The starting design was a nanobody set against the strands and neighbouring loops of a type II toxin-antitoxin system HicB family antitoxin from Herbaspirillum. Every structure and outcome here was computed, and none was measured in an assay.

The target sequence: MELLLAIQKDENSVFGVTVPAIEGCFSWGDTLEEAVKNARDAIEMHLDATLEIGGEIGIANVELDEVKRNFENAHFVFIEIDDRKVDRSPERINISVPRFVLNKIDDYVETRHESRSGFLARAALRTISEESDIDNTTHAPA

The starting nanobody: DVQLQASGGGSVQAGGSLRLSCVASQNIVRIALMGWYRQVPGSQRERVALIGSSSTDYAGSVEGRFTISRDNAKNSIYLQMNNLKPEDSAVYYCRAWYKSGYWGQGTQVTVSS

The two are predicted to dock like this:
């Protein structure tokens, strides 16, 4: 998603950054580049914290004209935020699994206090990560 | 428009404490970056403290002695100044990064040795 930053600076202040779509999300920097980087970090921290408590992502639709009235003499920057990495909401799906495989899964997760769906998601992510490492890089350090 | 009213300045002996307050005329403290700057005559304003969403910044000369805080319900920020030194004597200004960038009118702090 793209988010608007409102960035204000006079001669004797830091670059102050407000994220109009996210109430309470602010950052600053001594340079424009630093201020934008810190704003990205603040936004990502906000998204992570919201998802951890199971809350709805509170990103308002903002009108550019309203933002310009509220942040006069500001520089306006659009930044791209990858919201897919923080979308941890579950989706209900229907699948078919051979009975003997399902029994093995159920026996495994019962002893480990893990759900069937949690196991499947973890196993899928592990397999995807392993295959991506093979395709993209050869033995890069951790 | 927004007006910032700073208060709490005064004269104090070295080692004393003061608490500055800055009240905004509109409900902006929860939606804008806020901070304190100070100025000695003949010098530029210098950063004292900033308060963001989850972090603060302090000038090295005041770190450990000054504390910035925010009260959204009172639409205010504060600067608690402890162990004051004569070199802390200045006019203290609050600033909001909102609209045209507002500065308060300033409050004088004078620290006697």
């Amino acid at each position: 998603m793209e988010l608007l930053l409102a960035i204000q600076k006079d001669e004797n202040s830091v670059f102050g950054v407000t994220v109009p779509a996210i109430e309470g999300c602010f950052s600053w920097g001594d340079t424009l580049e630093e201020a934008v980087k810190n704003a990205r970090d603040a936004i990502e921290m906000h998204l992570d914290a919201t998802l951890e408590i199971g809350g709805e992502i509170g990103i308002a639709n903002v009108e550019l004209d309203e933002v310009k009235r509220n942040f006069e003499n500001a520089h306006f920057v659009f930044i791209e935020i990858d919201d897919r990495k923080v979308d941890r909401s579950p989706e209900r799906i229907n699948i078919s699994v051979p009975r003997f495989v399902l029994n093995k899964i159920d026996d495994y997760v019962e002893t480990r206090h893990e759900s069937r769906s949690g196991f499947l998601a973890r196993a899928a992510l592990r397999t995807i990560s392993e295959e991506s490492d093979i395709d993209n890089t050869t033995h890069a350090p951790a | 428009d927004v007006q910032l009213q700073a208060s709490g300045g005064g004269s104090v002996q070295a080692g004393g404490s003061l608490r500055l307050s800055c009240v905004a005329s509109q409900n902006i403290v929860r939606i804008a970056l806020m901070g304190w700057y100070r100025q000695v005559p003949g010098s530029q304003r210098e950063r004292v403290a900033l308060i963001g969403s989850s972090s603060t910044d302090y000038a090295g000369s005041v770190e450990g002695r000054f504390t910035i805080s925010r009260d959204n319900a009172k639409n205010s920020i504060y600067l608690q100044m402890n162990n004051l030194k004569p070199e802390d004597s200045a006019v203290y200004y609050c600033r909001a990064w909102y609209k045209s960038g507002y500065w308060g009118q300033g409050t004088q702090v004078t620290v006697s040795s």

Residues are numbered sequentially along each chain, not by an antibody scheme.

The binder's CDR1 met the target's E23 through R30 and I31, while L33 lay over G16, F26 and W28. In CDR2, S53 hydrogen-bonded to the target backbone, and L50 and D57 touched W28. CDR3 reached the target's Q8, V14 and the stretch from N70 to E72, with R95 forming a salt bridge to D10. The framework helped too, including a salt bridge from R47 to the target's D30.

Each variant was built on the best design so far, which we will call the parent, and compared with it. Every swap was in the binder.

## Variant 1: positions 53 and 95

With S53→G in CDR2 and R95→L in CDR3, the design was predicted to bind worse. S53 had hydrogen-bonded to the backbone of the target's G24 and F26, and R95 had paired with D10. Glycine has no hydroxyl and leucine no charge, so either loss could have mattered. The variant could not be placed reliably, and the parent stayed.

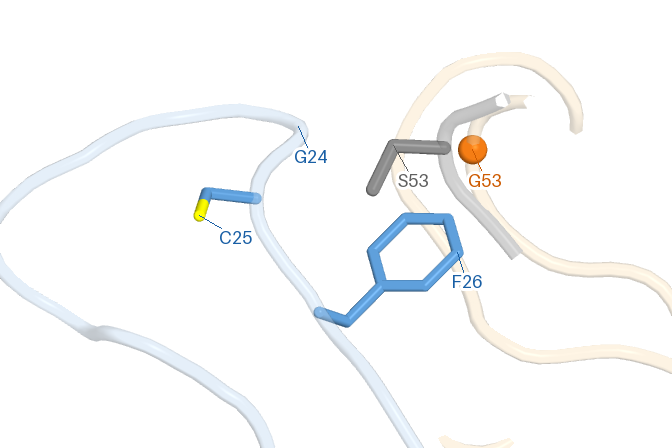
S53→G beside the target's G24, C25 and F26, with the old side chain in gray, the new in orange and target residues in blue. Throughout, dashed lines are the polar contacts of just the one model drawn; the text counts only contacts that most of the models share.

## Variant 2: positions 50 and 95

L50→F in CDR2, together with R95→F, also gave worse predicted binding. L50 had rested against the target's V14 and W28, where a rigid ring might fit less easily, and phenylalanine at 95 could not replace the salt bridge to D10. With no dependable model of the complex, both explanations remained guesses.

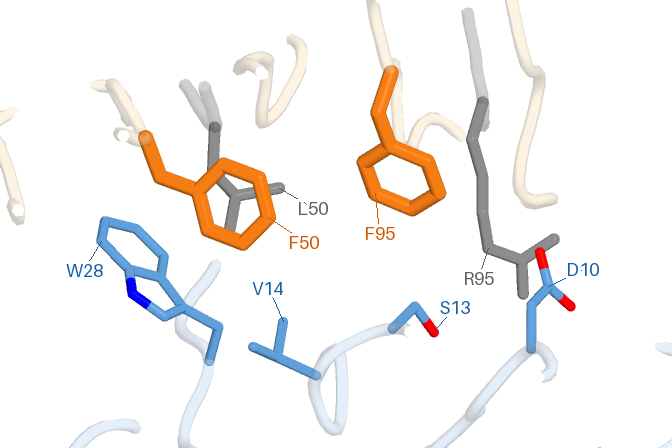
L50→F and R95→F near the target's D10, S13, V14 and W28.

## Variant 3: position 57

A lone CDR2 swap, D57→S, was predicted to bind worse. The aspartate had leaned on the target's W28, and the variant found no convincing position on the target. D57 evidently mattered in this parent, although that modest contact did not explain why.

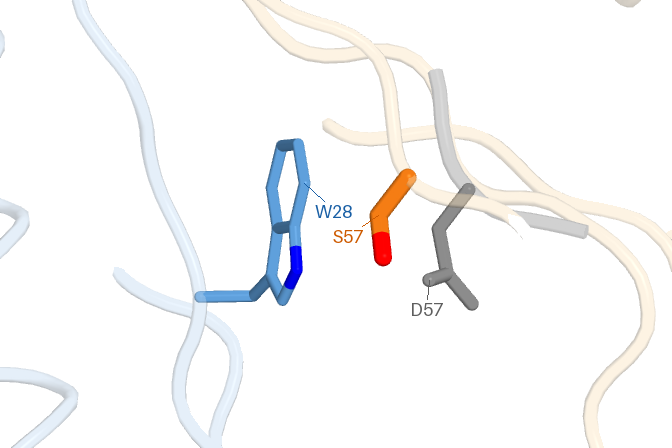
D57→S next to the target's W28.

## Variant 4: positions 33 and 55

L33→P in CDR1 and S55→R in CDR2 produced a design predicted to bind better. Proline kept leucine's contacts with the target's G16 and F26, gave up W28, and added V17 and S27. Where S55 had only grazed W28, arginine lay against it and hydrogen-bonded to its backbone and to S27.

Nearby, the binder's R30 and S53 gained main-chain hydrogen bonds with G24 and F26, and S54 reached the helical M45. A compact proline may have let the loops settle closer while the long arginine covered W28, but the credit belonged to the pair. This became the parent.

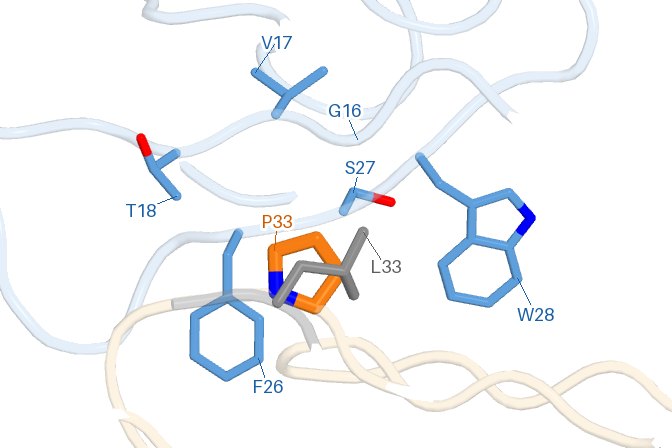
L33→P among the target's G16, V17, T18, F26, S27 and W28.

## Variant 5: positions 30 and 53

Predicted binding worsened with R30→G in CDR1 and S53→N. Glycine lost the salt bridge to the target's E23 and the main-chain bond to G24. Asparagine still touched F26 but made none of serine's hydrogen bonds. The binder's P33 and S54 also lost contacts, and a new one between its Q44 and the target's N12 apparently did not compensate. The parent was kept.

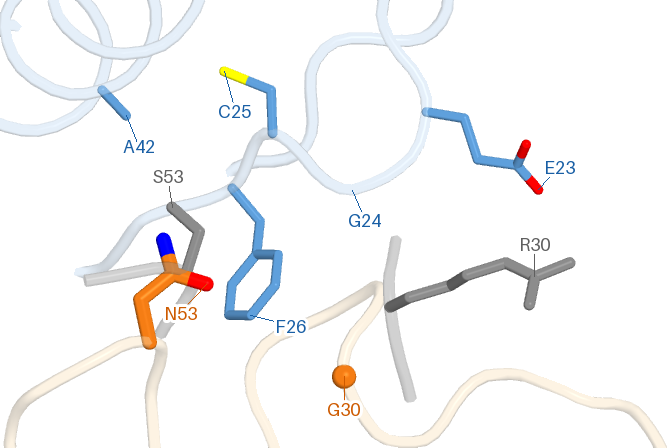
S53→N and R30→G around the target's E23, G24, C25, F26 and A42.

## Variant 6: positions 31 and 32

Two adjacent CDR1 swaps, I31→V and A32→V, were predicted to bind better. V31 stayed against the target's E23, as isoleucine had. A32 had merely brushed T18 and F26, whereas V32 reached the ring of F71, a natural partner for a hydrophobic side chain.

In CDR3, W97 and Y98 recovered hydrogen bonds to the target's Q8 and N70, while a few contacts elsewhere lapsed, including R30's main-chain bond to G24. The F71 contact was a plausible source of the gain, though neither swap was tried alone. Both were carried forward.

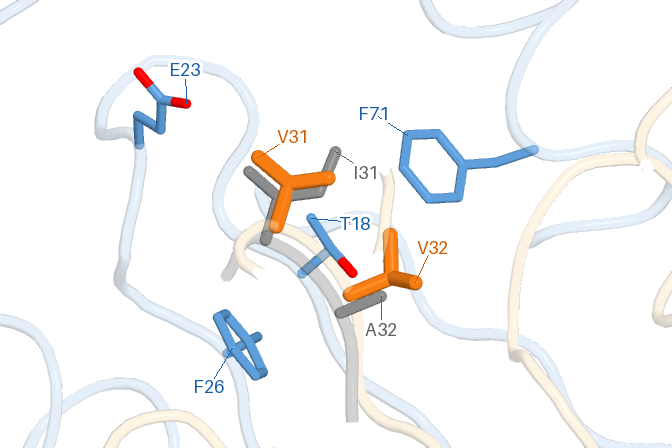
I31→V and A32→V with the target's T18, E23, F26 and F71.

## Variant 7: positions 55 and 97

The combination of R55→S and W97→F in CDR3 was predicted to bind far worse. No trustworthy arrangement of the complex emerged. Serine presumably lacked the reach for arginine's bonds to the target's S27 and W28. W97 had spread over Q8, S13, V14 and G16 and hydrogen-bonded to the backbone there, and phenylalanine offers a smaller ring with no NH donor. Two well-connected residues had gone at once.

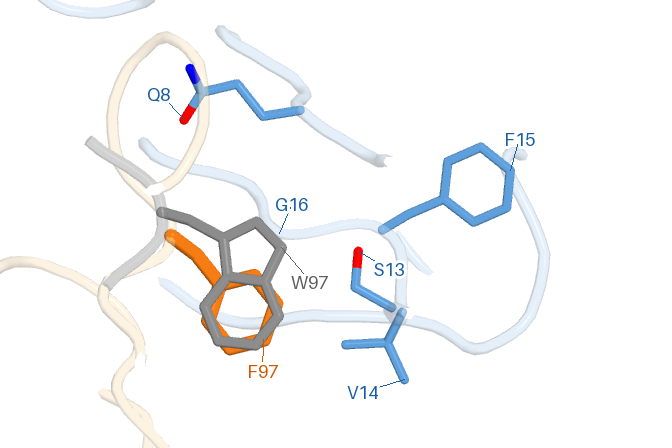
W97→F laid onto the parent's pose, beside the target's Q8, S13, V14, F15 and G16.

## Variant 8: position 101

G101→L, alone in CDR3, was predicted to bind better. Glycine had hardly reached the target's Q8, but leucine lay along Q8, K9 and D10. These are polar residues, yet their carbon stems offer a surface that leucine can cover, which probably explained the gain. The binder's framework R70 also returned to the target's F26. With only one swap, the credit was clear, and L101 joined the parent.

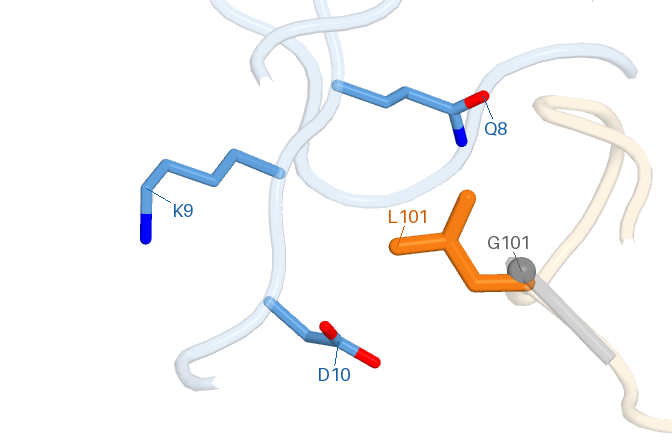
G101→L alongside the target's Q8, K9 and D10.

## Variant 9: positions 32 and 100

For V32→N with S100→T in CDR3, the prediction was far worse binding. Asparagine hydrogen-bonded to the target's T18, and threonine turned a faint contact with E72 into another hydrogen bond. But position 32 left F71, and the binder's Y98 lost its bond to the target's N70. New hydrogen bonds must pay for the water they displace, and these seemed a poor trade.

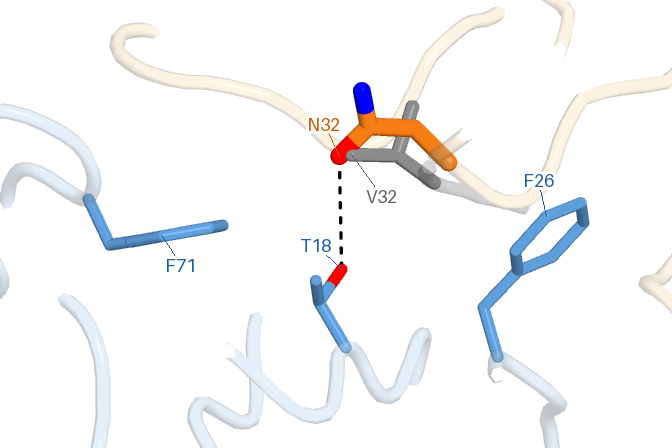
V32→N near the target's T18, F26 and F71.

## Variant 10: positions 32 and 50

V32→I and L50→R left the design predicted to bind far worse. Its placement was too uncertain to read contacts from. Isoleucine was a small enlargement of the valine facing the target's F71, while arginine put a charge where leucine had met the nonpolar V14 and W28. The arginine looked the likelier cause, but crowding at 32 could not be excluded.

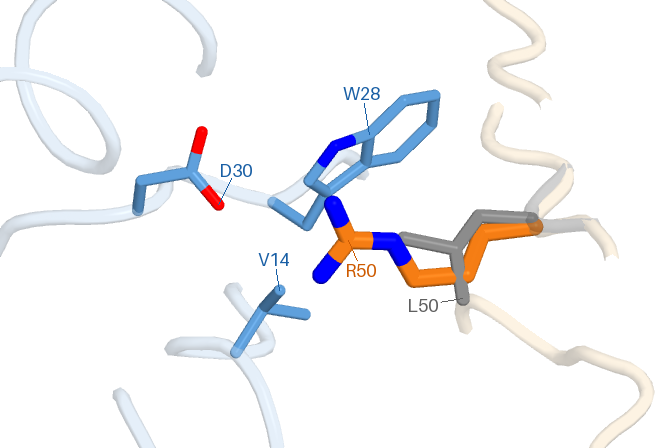
L50→R laid onto the parent's pose, with the target's V14, W28 and D30.

## Variant 11: positions 54 and 101

Two alanine swaps, S54→A in CDR2 and L101→A, made predicted binding far worse. A54 still touched the target's M45, but A101 let go of Q8 and K9 and only skimmed D10. That fitted the earlier sign that position 101 needed some bulk, although losing the hydroxyl at 54 may also have counted.

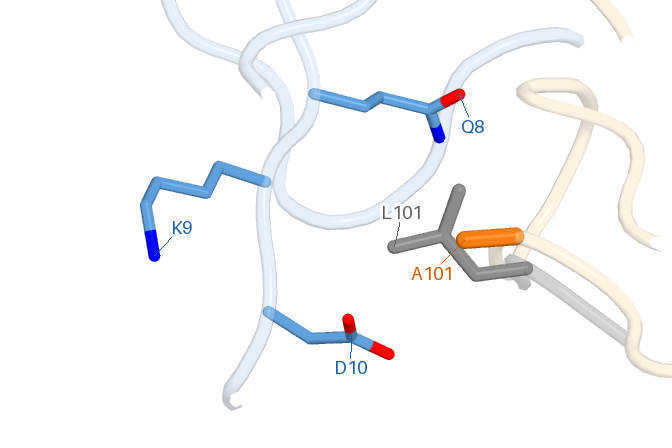
L101→A facing the target's Q8, K9 and D10.

## Variant 12: positions 31 and 33

The variant carrying V31→Y and P33→T was predicted to bind worse. Tyrosine kept the contact with the target's E23 and added a hydrogen bond to it. Threonine bonded to the backbone of S27 and touched W28, but abandoned G16, V17 and F26. Proline's broad fit across the strands was perhaps worth more than the added polar contacts.

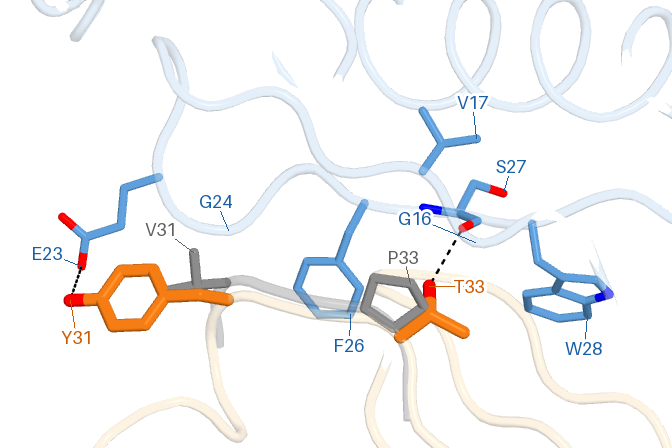
P33→T and V31→Y among the target's G16, V17, E23, G24, F26, S27 and W28.

## Variant 13: positions 53 and 98

Far worse binding was predicted for S53→F with Y98→Q in CDR3. Phenylalanine met the target's F26 and M45 but lost serine's backbone bonds. Glutamine kept the main-chain bond to Q8, yet lost the hold that tyrosine's ring and hydroxyl had on N70 and F71. The binder's V32 and P33 shed contacts too, suggesting a disturbance that spread into CDR1.

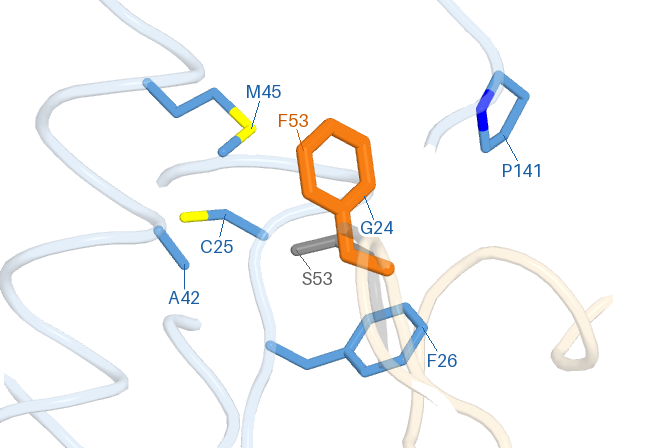
S53→F with the target's G24, C25, F26, A42, M45 and P141.

## Variant 14: positions 53 and 55

S53→R and R55→N, both in CDR2, were predicted to bind far worse. R53 bonded to the backbone of the target's G24 but no longer to that of F26. The shorter N55 touched W28 without arginine's hydrogen bonds, and the binder's P33, S54 and R70 lost contacts. The arrangement along this strand seemed to matter more than simply having an arginine in the loop.

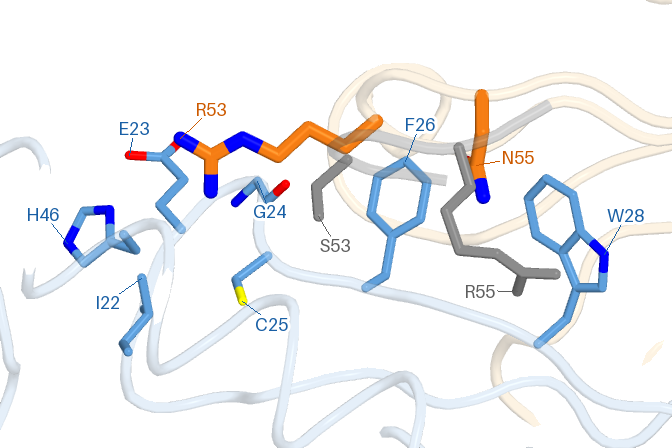
S53→R and R55→N near the target's I22, E23, G24, C25, F26, W28 and H46.

## Variant 15: positions 33 and 53

With P33→I and S53→N, predicted binding was again far worse. Isoleucine touched the target's S27 and W28 but left G16, V17 and F26, while asparagine retained only a glancing contact with G24. The binder's D57 gained a hydrogen bond to W28, but R30, V32 and S54 lost their links to E23, F71 and M45. The larger side chains may have held both loops away from the strands.

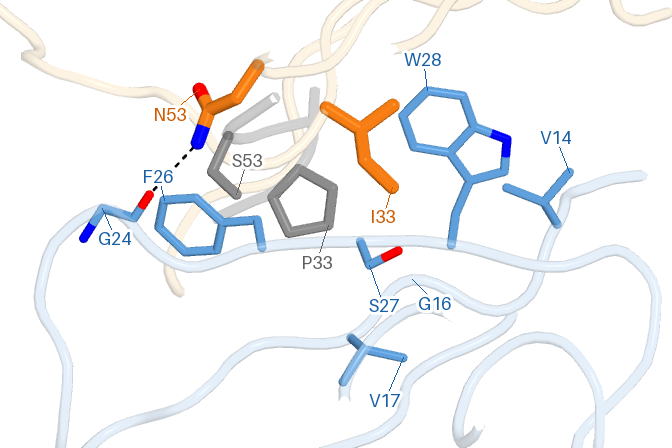
P33→I and S53→N around the target's V14, G16, V17, G24, F26, S27 and W28.

## Variant 16: positions 54 and 101

Pairing S54→D with L101→R gave a design predicted to bind far worse. Arginine formed a salt bridge with the target's D10 but left Q8 and K9, and the binder's S100 picked up a contact with E72. D54 stayed against M45, setting a charge beside a nonpolar side chain. That mismatch or the loss of leucine's coverage could have outweighed the salt bridge.

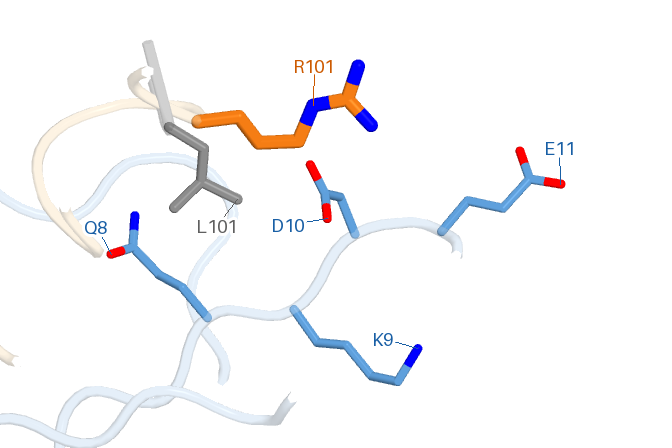
L101→R beside the target's Q8, K9, D10 and E11.

## Variant 17: positions 57 and 99

D57→S, now with K99→L in CDR3, was predicted to bind worse. Serine still touched the target's W28. Leucine preserved the main-chain bonds to Q8, N70 and E72, but lost lysine's additional hydrogen bond to N70. Since D57→S had been unfavorable alone in the starting design, the lysine's loss could not take all the blame. The parent stood.

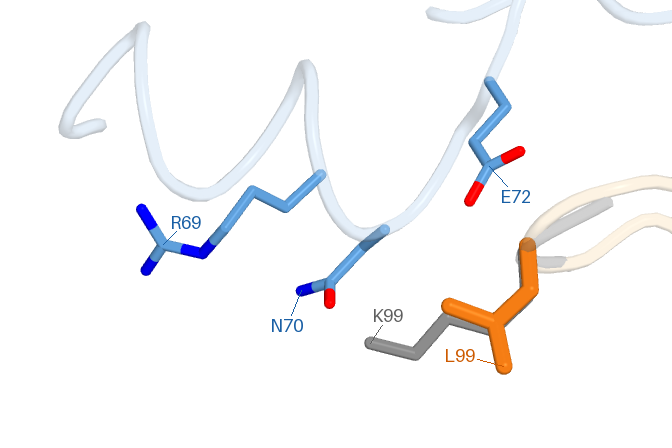
K99→L next to the target's R69, N70 and E72.

## The resulting design

The best design was variant 8, carrying I31→V, A32→V, L33→P, S55→R and G101→L. It was predicted to bind far better than the start, with moderate confidence in the modelled interface.

Its sequence: DVQLQASGGGSVQAGGSLRLSCVASQNIVRVVPMGWYRQVPGSQRERVALIGSSRTDYAGSVEGRFTISRDNAKNSIYLQMNNLKPEDSAVYYCRAWYKSLYWGQGTQVTVSS

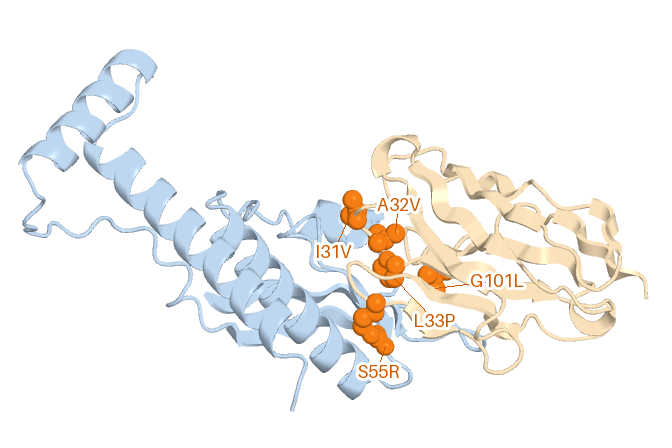
The whole final complex, with the target in pale blue, the binder in pale orange and the side chains that differ from the start as orange spheres.

## What this target wanted

Along the target's G24 to W28, the predictions favored a close fit with backbone hydrogen bonds: a compact proline at binder position 33, a small serine at 53 and a long arginine at 55. Every variant that replaced S53 fared worse, though always in company with another swap.

They also favored moderately sized hydrophobic residues: V32 against the target's F71, L50 against V14 and W28, and, best isolated, L101 along Q8 to D10. The best design kept the binder's aromatic W97 and Y98, the CDR3 main-chain bonds through K99, and D57 beside W28. Its R30, R47 and R95 faced the target's acidic E23, D30 and D10, although R47 was never varied.

The predictions argued against enlarging positions 33 and 53, shortening 55 or 101, and placing charges against nonpolar patches, with the caution that this evidence came from paired swaps. Above all, they disfavored gaining a hydrogen bond or salt bridge at the cost of a snug fit already in place.